Biochemist: Our target is the ascorbate-specific PTS system EIIA component from Brachyspira: MNILSKNNIMIVEQVNDWKEAVKLSVEMLINNGSVKPEYLTNIYKNVEELGPYMLLCPEVVMPHCRPEDGALNKSISLLKLNKPVKFFDNDTYLYISISAIDSDSHIDYIQNIVKVISEDELLQSLLKAKDIDTIFNIFNGL

The starting design is a 78-residue minibinder: MNEDMIRLIKKLMKKVIKKLKDKKDDKKDDEDGERKEWVLEEKLYIFEVRLEESKNHKYSEAKLSFLFKQLIKLLNLQ

In silico complex, binder last:
Amino acid sequence: MNILSKNNIMIVEQVNDWKEAVKLSVEMLINNGSVKPEYLTNIYKNVEELGPYMLLCPEVVMPHCRPEDGALNKSISLLKLNKPVKFFDNDTYLYISISAIDSDSHIDYIQNIVKVISEDELLQSLLKAKDIDTIFNIFNGL
Amino acid sequence: MNEDMIRLIKKLMKKVIKKLKDKKDDKKDDEDGERKEWVLEEKLYIFEVRLEESKNHKYSEAKLSFLFKQLIKLLNLQ
């Protein structure tokens, strides 16, 4: 099963700050109707109040909120930066946004994402990827 | 990080989450407490998944230490 659609993968050379990275990643979910626009604002509010709660490892950020904070449909997007942007004390490259409509959906996405980024060879391949097909194949186990 | 430390961290986190749940029952509009609990439960779950993956894929101790530091920062915000 493909958990990540090619239409929800974006590669960008660089961004000005982490808020732009989050915006670009979450906008793919807004544009496909999976989250309300306030989902993005709620992520920024969570960072202000809780710090870098969505940081999965130094290279990878997972923008997300609770289902009640704007999730409409189960969906996932991935923004890959060729040059990193600073998020707190970390040089971050991958912004993987998720919309989960309940706790089971959150758990499923976390399991799939963590399996990929926990294998150093797969993570390095994601960080070095130059095209969407490469990211798609790695993330979907191909 | 040895297994005894990991077990202690999990035990302490579960106690903190339980205390947050007990306080929430006393307040209708404790939205900040609900978000903190949600994040702590998620971080504990991610910690458990990464520990299991490290046994299978030799996930580095540096990445486990990174997650531990995040957990400590979240607990200090309590």
């Amino acid at each position: 099963m493909n958990i990540l659609s090619k239409n929800n993968i974006m590669i960008v050379e660089q961004v000005n700050d982490w808020k732009e990275a989050v915006k670009l990643s979450v906008e793919m979910l807004i544009n496909n109707g999976s989250v309300k626009p306030e989902y993005l604002t709620n992520i920024y509010k969570n960072v202000e109040e809780l710090g870098p709660y969505m940081l999965l490892c130094p290279e990878v950020v997972m923008p997300h909120c609770r289902p009640e904070d704007g999730a409409l449909n189960k969906s996932i997007s991935l923004l890959k930066l060729n040059k990193p942007v600073k998020f707190f004390d970390n040089d971050t490259y991958l912004y993987i946004s998720i919309s989960a409509i309940d706790s089971d959906s959150h758990i499923d996405y976390i399991q799939n994402i963590v399996k990929v980024i926990s294998e150093d060879e797969l993570l390095q391949s994601l960080l070095k990827a130059k095209d969407i097909d490469t990211i798609f194949n790695i993330f979907n186990g191909l | 990080m040895n297994e005894d430390m990991i077990r202690l961290i999990k035990k302490l986190m579960k106690k903190v989450i339980k205390k947050l749940k007990d306080k929430k029952d006393d307040k209708k509009d404790d939205e900040d407490g609900e978000r903190k609990e949600w994040v702590l439960e998620e971080k504990l779950y991610i910690f458990e998944v990464r520990l299991e993956e490290s046994k299978n894929h030799k996930y580095s101790e540096a990445k486990l230490s990174f997650l531990f530091k995040q957990l400590i920062k979240l607990l200090n915000l309590q």

How does it sit?

Structural biologist: Its second helix runs from the target's Arg66 past His64 to Val114, while its third lies against the target loop around Leu55. Every structure and outcome here is a computed prediction, with no laboratory measurement behind it.

Biochemist: The first variant has E42D and V49I. Binder Glu42 hydrogen-bonds to target His64, and binder Val49 rests on target Val114. Is the pair predicted to weaken binding?

Structural biologist: No, to strengthen it, so both are kept. Asp42 hydrogen-bonds to target His64 and His106, while the larger Ile49 reaches target Ile110, Gln111 and Val114. Fuller packing may help, though neither substitution is tested alone.

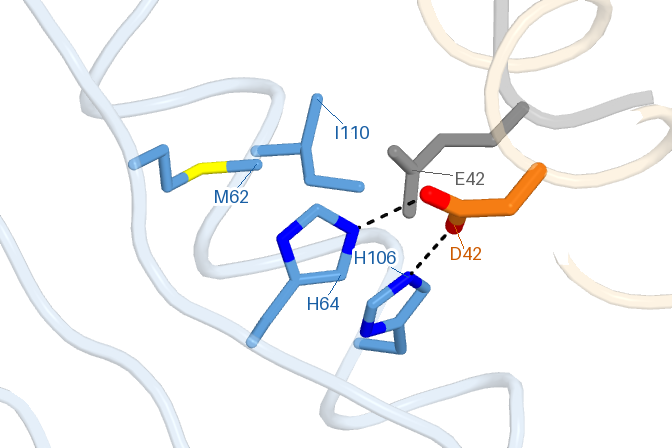
E42D near target His64 and His106, with the old side chain gray, the new one orange and target residues blue. Throughout, dashed lines are the polar contacts of just the one model drawn; the text goes by what most predictions agree on, which may be fewer bonds.

Biochemist: Next, R35Q and F66M. Binder Arg35 forms a salt bridge with target Glu49, and binder Phe66 covers target Leu55, Cys57 and Pro58. Is this bad news for predicted binding?

Structural biologist: Yes, very bad news. No reliable pose emerges. Losing the charge, the aromatic ring or both could be responsible.

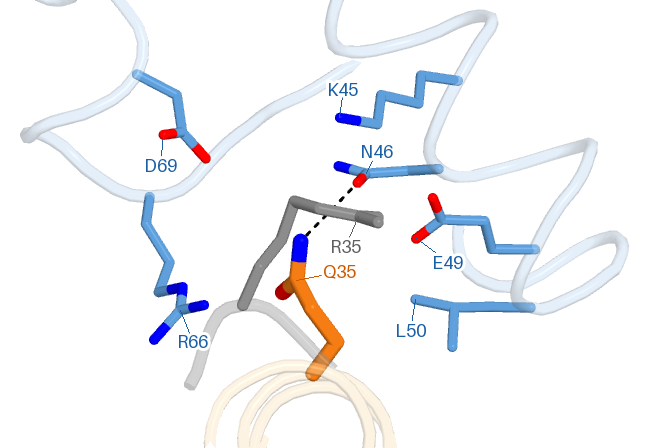
R35Q beside target Lys45, Asn46 and Glu49.

Biochemist: Take I46T and E53R. Binder Ile46 contacts target Leu56 and Ile110, and binder Glu53 meets target Val114. Is this an improvement over the best design so far?

Structural biologist: No, a large predicted step backward, with no dependable placement. Threonine may be too small and polar for that hydrophobic patch, and arginine may repel target Lys115.

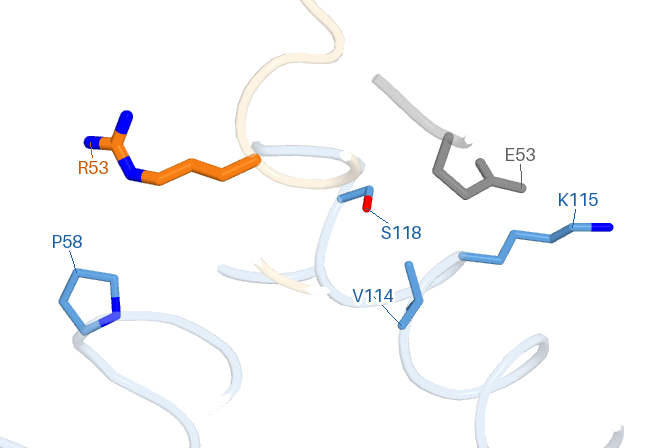
E53R, overlaid on the earlier pose, near target Val114 and Lys115.

Biochemist: Now E53K, H57G and K63Y. Binder Glu53 touches target Val114, binder His57 meets target Ser118 and Glu119, and binder Lys63 pairs with target Asp120. True or false: predicted binding stays about equal?

Structural biologist: False; it is far worse, and the pose is uncertain. Losing the salt bridge to Asp120 is one possible cause among several.

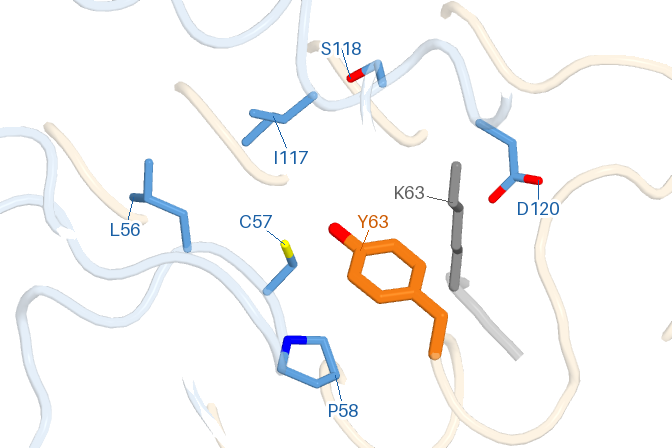
K63Y among target Cys57, Ser118 and Asp120.

Biochemist: Consider Y45K, R50F and L74Y. Binder Tyr45 lies on target Ile107, binder Arg50 contacts target Leu56 and Val114, and binder Leu74 has no consistent partner. Any binding benefit?

Structural biologist: Yes, a predicted benefit, and all three carry forward. Binder Lys45 forms a salt bridge with target Asp104, and binder Phe50 covers target Val114 and Ile117. Binder Tyr74 lies against target Leu50 and Tyr53, hydrogen-bonding to their backbones. Any of these could contribute.

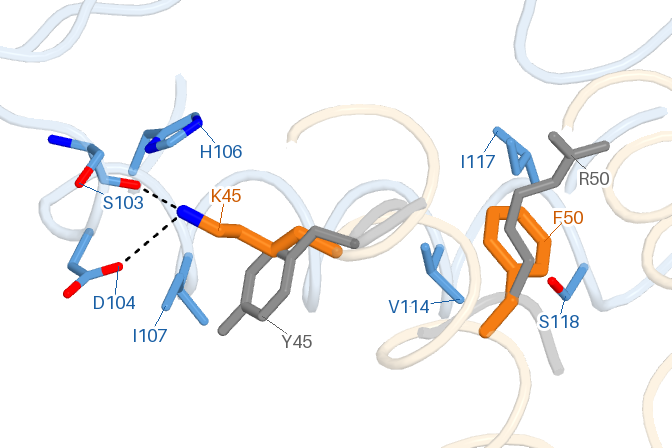
R50F and Y45K with target Asp104, Ile107, Val114 and Ile117.

Biochemist: Then I49W, E53Q and Y74F. Binder Ile49 and Glu53 share target Val114, and binder Tyr74 makes those backbone hydrogen bonds. Do these substitutions make a weaker binder?

Structural biologist: Yes, far weaker in the prediction, with no trustworthy pose. Tryptophan may crowd the target helix, and phenylalanine lacks tyrosine's hydrogen-bonding hydroxyl, but the three effects cannot be separated.

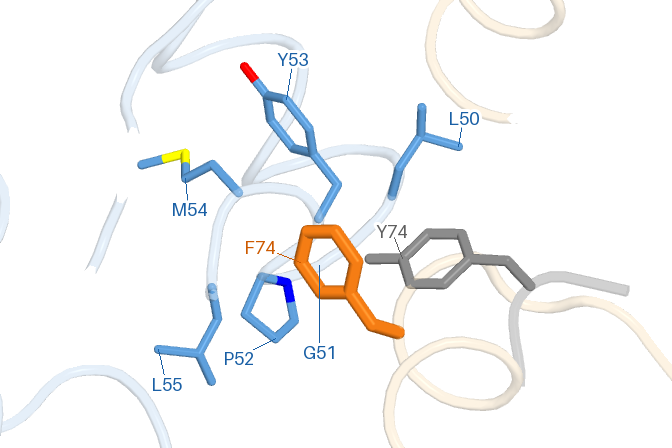
Y74F, overlaid on the earlier pose, beside target Leu50 and Tyr53.

Biochemist: Next come K36W, S60I and K63L. Binder Lys36 touches target Leu50, binder Ser60 grazes target Ser118 and Asp120, and binder Lys63 pairs with that aspartate. Does this weaken binding?

Structural biologist: Yes, it is predicted to. Trp36 still meets Leu50, but Ile60 has no lasting contact and Leu63 only brushes target Leu55. The lost salt bridge may matter, as may the third helix's reduced packing.

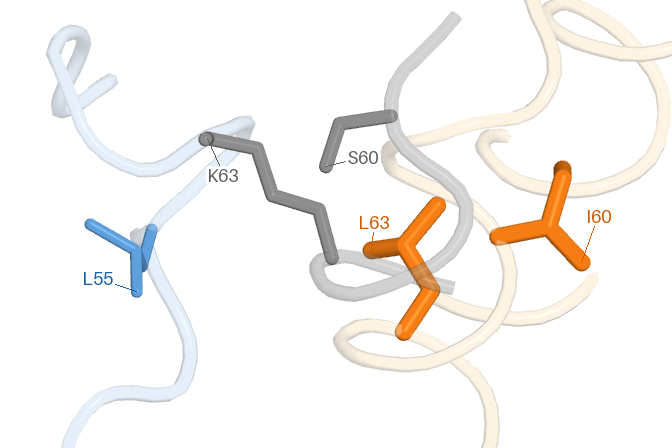
K63L and S60I with target Leu55, the old binder overlaid on the new pose.

Biochemist: What about E53K alone? Binder Glu53 currently lies against target Val114 and Lys115. Is that bad news for binding?

Structural biologist: Yes, predicted binding is worse. Lys53 keeps Val114 but loses Lys115, plausibly because the two positive charges repel.

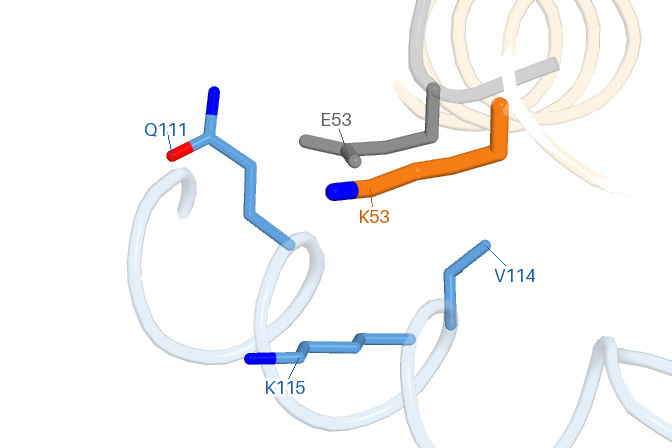
E53K near target Gln111, Val114 and Lys115.

Biochemist: L67R replaces a binder leucine resting on target Leu56. Does it improve on the best design so far?

Structural biologist: No, it is predicted to be on par, so leucine stays. Arg67 keeps that packing and hydrogen-bonds to the backbones of target Leu55 and Leu56. Salt bridges lost elsewhere may offset the gain.

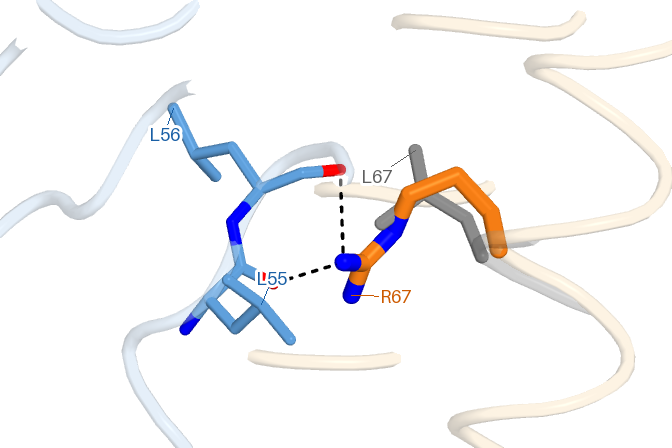
L67R beside target Leu55 and Leu56.

Biochemist: Now E31K and F66R. Binder Glu31 pairs with target Arg66, and binder Phe66 covers the target loop from Leu55 to Pro58. My claim is that predicted binding stays about the same. True or false?

Structural biologist: False; it is much worse, with no credible pose. Lys31 would face a like charge, and Arg66 in the binder would put a charge on a largely nonpolar patch. Either could hurt.

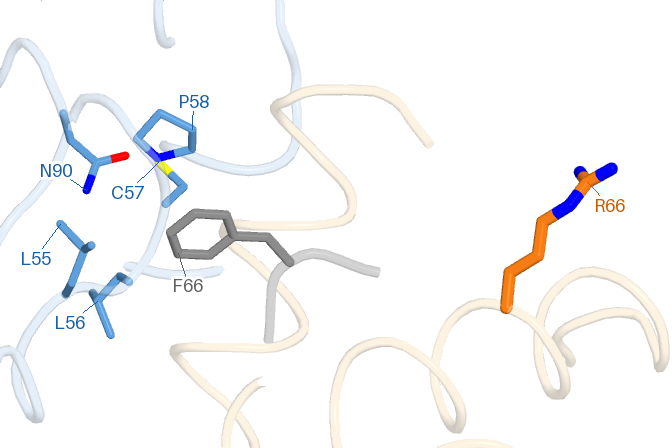
F66R, overlaid on the earlier pose, against target Leu55, Leu56, Cys57 and Pro58.

Biochemist: Take E34Q and R35E. Binder Glu34 skims target Arg66, while binder Arg35 hydrogen-bonds to target Asn46 and now pairs with target Asp69. Any benefit to binding?

Structural biologist: None; the pair is a severe predicted liability, and the binder cannot be placed reliably. Reversing the charge near target Glu49 and Asp69 is a plausible cause.

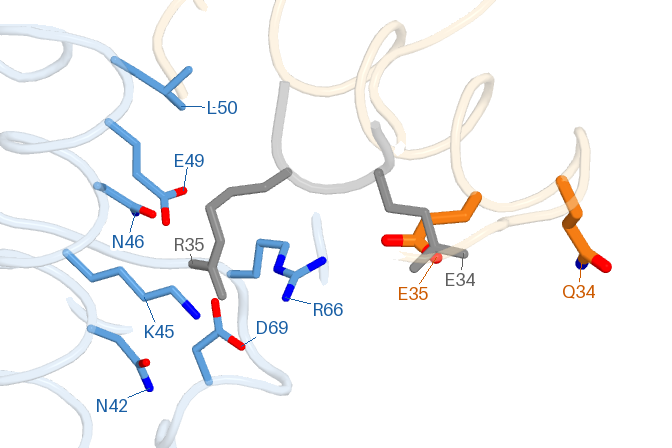
R35E and E34Q, overlaid on the earlier pose, near target Glu49, Arg66 and Asp69.

Biochemist: V39P changes a binder valine nestled against target Leu50 and Tyr53. Does it make the binder weaker?

Structural biologist: Yes, it is expected to be much weaker, and its pose is unresolved. Proline lacks the backbone amide hydrogen that a helix needs, so it probably distorts the main contact helix.

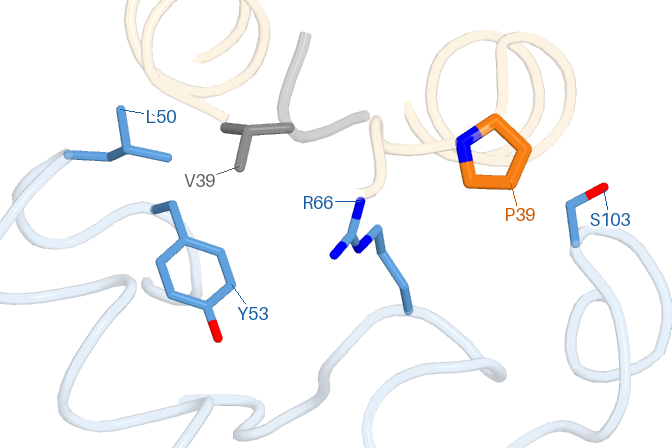
V39P, overlaid on the earlier pose, beside target Leu50 and Tyr53.

Biochemist: R35G replaces the binder arginine that contacts target Lys45, Asn46, Leu50 and Asp69. Does it weaken binding?

Structural biologist: Yes, greatly, by prediction. Gly35 makes no stable contact, and binder Glu31 loses its salt bridge to target Arg66. The arginine seems to anchor this end, although glycine's flexibility could also loosen the helix.

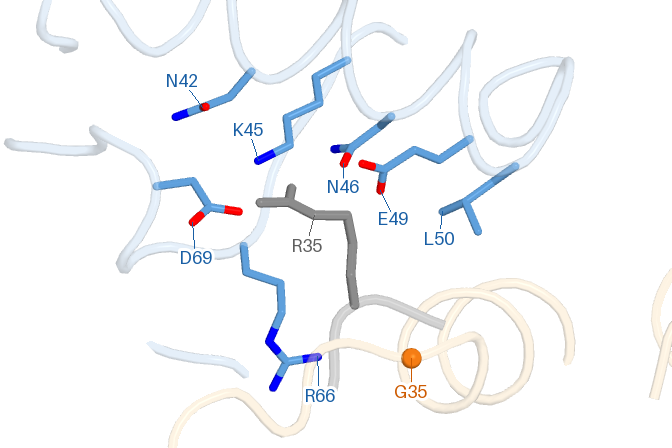
R35G among target Lys45, Asn46, Leu50 and Asp69.

Biochemist: Next, F50H, E53D and K63M. Binder Phe50 covers target Val114 and Ile117, binder Glu53 reaches target Lys115, and binder Lys63 pairs with target Asp120. Bad news for binding?

Structural biologist: Yes, the prediction is far worse, without a convincing pose. A more polar ring, a shorter acid and a missing positive charge could each play a part.

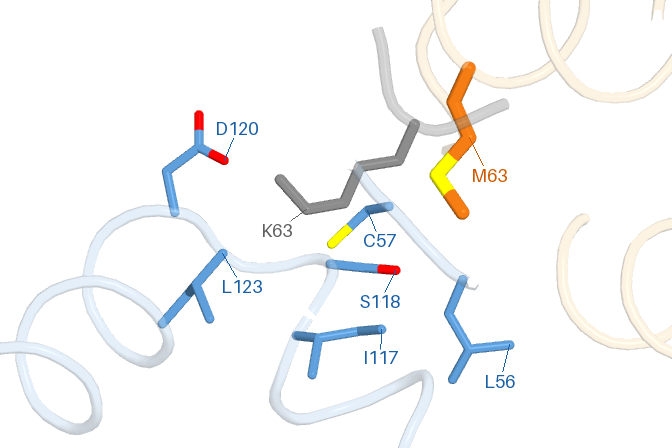
K63M, overlaid on the earlier pose, near target Cys57, Ile117 and Asp120.

Biochemist: K73F replaces a binder lysine that just brushes target Pro52. Is it an improvement over the best design so far?

Structural biologist: Yes, a predicted improvement, and it is kept. Phe73 only grazes target Leu50, so the contacts do not explain the gain.

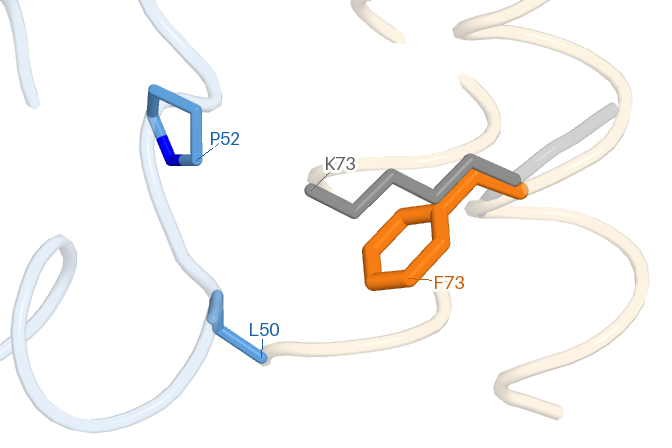
K73F near target Leu50 and Pro52.

Biochemist: Consider K36I, L67N and Q70E. Binder Lys36 now skims target Leu50, binder Leu67 rests on target Leu56, and binder Gln70 hydrogen-bonds to the backbone of target Leu55. True or false: predicted binding is about equal?

Structural biologist: False; it is far worse. Ile36 remains marginal, Asn67 trades packing for a hydrogen bond to Leu56's backbone, and Glu70 merely brushes target Pro52. Unlike glutamine, charged glutamate cannot donate a hydrogen bond to a backbone carbonyl, which may contribute.

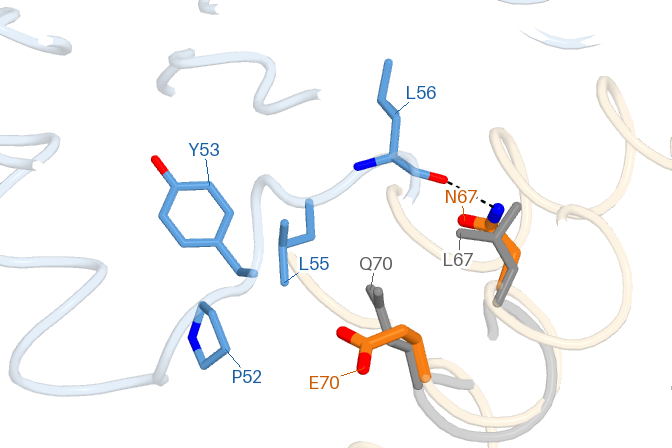
L67N and Q70E along target Pro52, Leu55 and Leu56.

Biochemist: Now E53K with Y59A. Binder Glu53 contacts target Val114 and Lys115, and binder Tyr59 lightly touches target Ser118. Any binding benefit?

Structural biologist: None; it is a predicted liability. Lys53 retains only Val114, and Ala59 has no regular partner. E53K was unfavorable alone, so it may suffice to explain this.

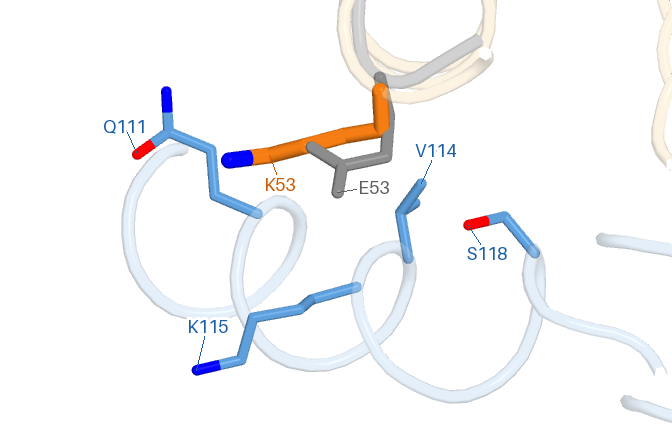
E53K beside target Val114, Lys115 and Ser118.

Biochemist: Which design comes out best overall?

Structural biologist: The one carrying E42D, Y45K, V49I, R50F, K73F and L74Y: MNEDMIRLIKKLMKKVIKKLKDKKDDKKDDEDGERKEWVLEDKLKIFEIFLEESKNHKYSEAKLSFLFKQLIFYLNLQ

It is predicted to bind far better than the start, with a confidently modelled interface.

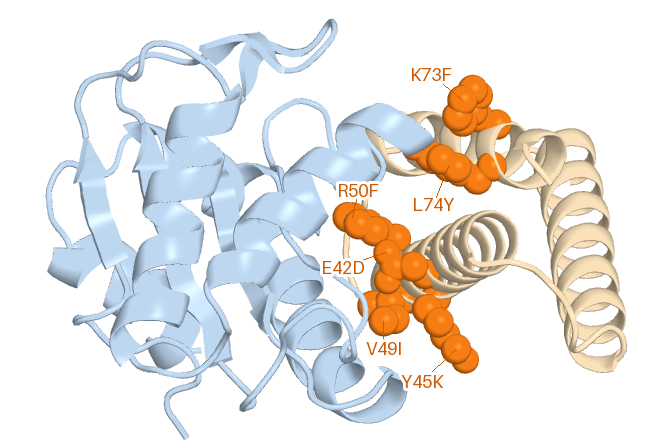
The final complex, with the target pale blue, the binder pale orange and side chains that differ from the start as orange spheres.

Biochemist: So what does this target want from a binder?

Structural biologist: The predictions favor a hydrophobic center. Binder Ile46, Ile49 and Phe50 cover the target helix bearing Ile110, Val114 and Ile117. Binder Trp38 and Val39 meet target Tyr53, while binder Phe66 and Leu67 cover the loop around target Leu56.

They also favor hydrogen-bond donors facing that loop's backbone, as with binder Lys43, Gln70 and Tyr74, and an acid at binder position 42 facing target His64. Salt bridges flank the center: binder Glu31, Arg35 and Lys63 pair with target Arg66, Glu49 and Asp120, respectively. Phenylalanine is preferred over lysine at binder position 73, for unclear reasons.

The clearest things to avoid in the binder, each unfavorable alone in the predictions, are glycine at 35, proline at 39 and lysine at 53. Making the hydrophobic center more polar or removing the flanking charges also looks costly, though that evidence comes mostly from combined substitutions.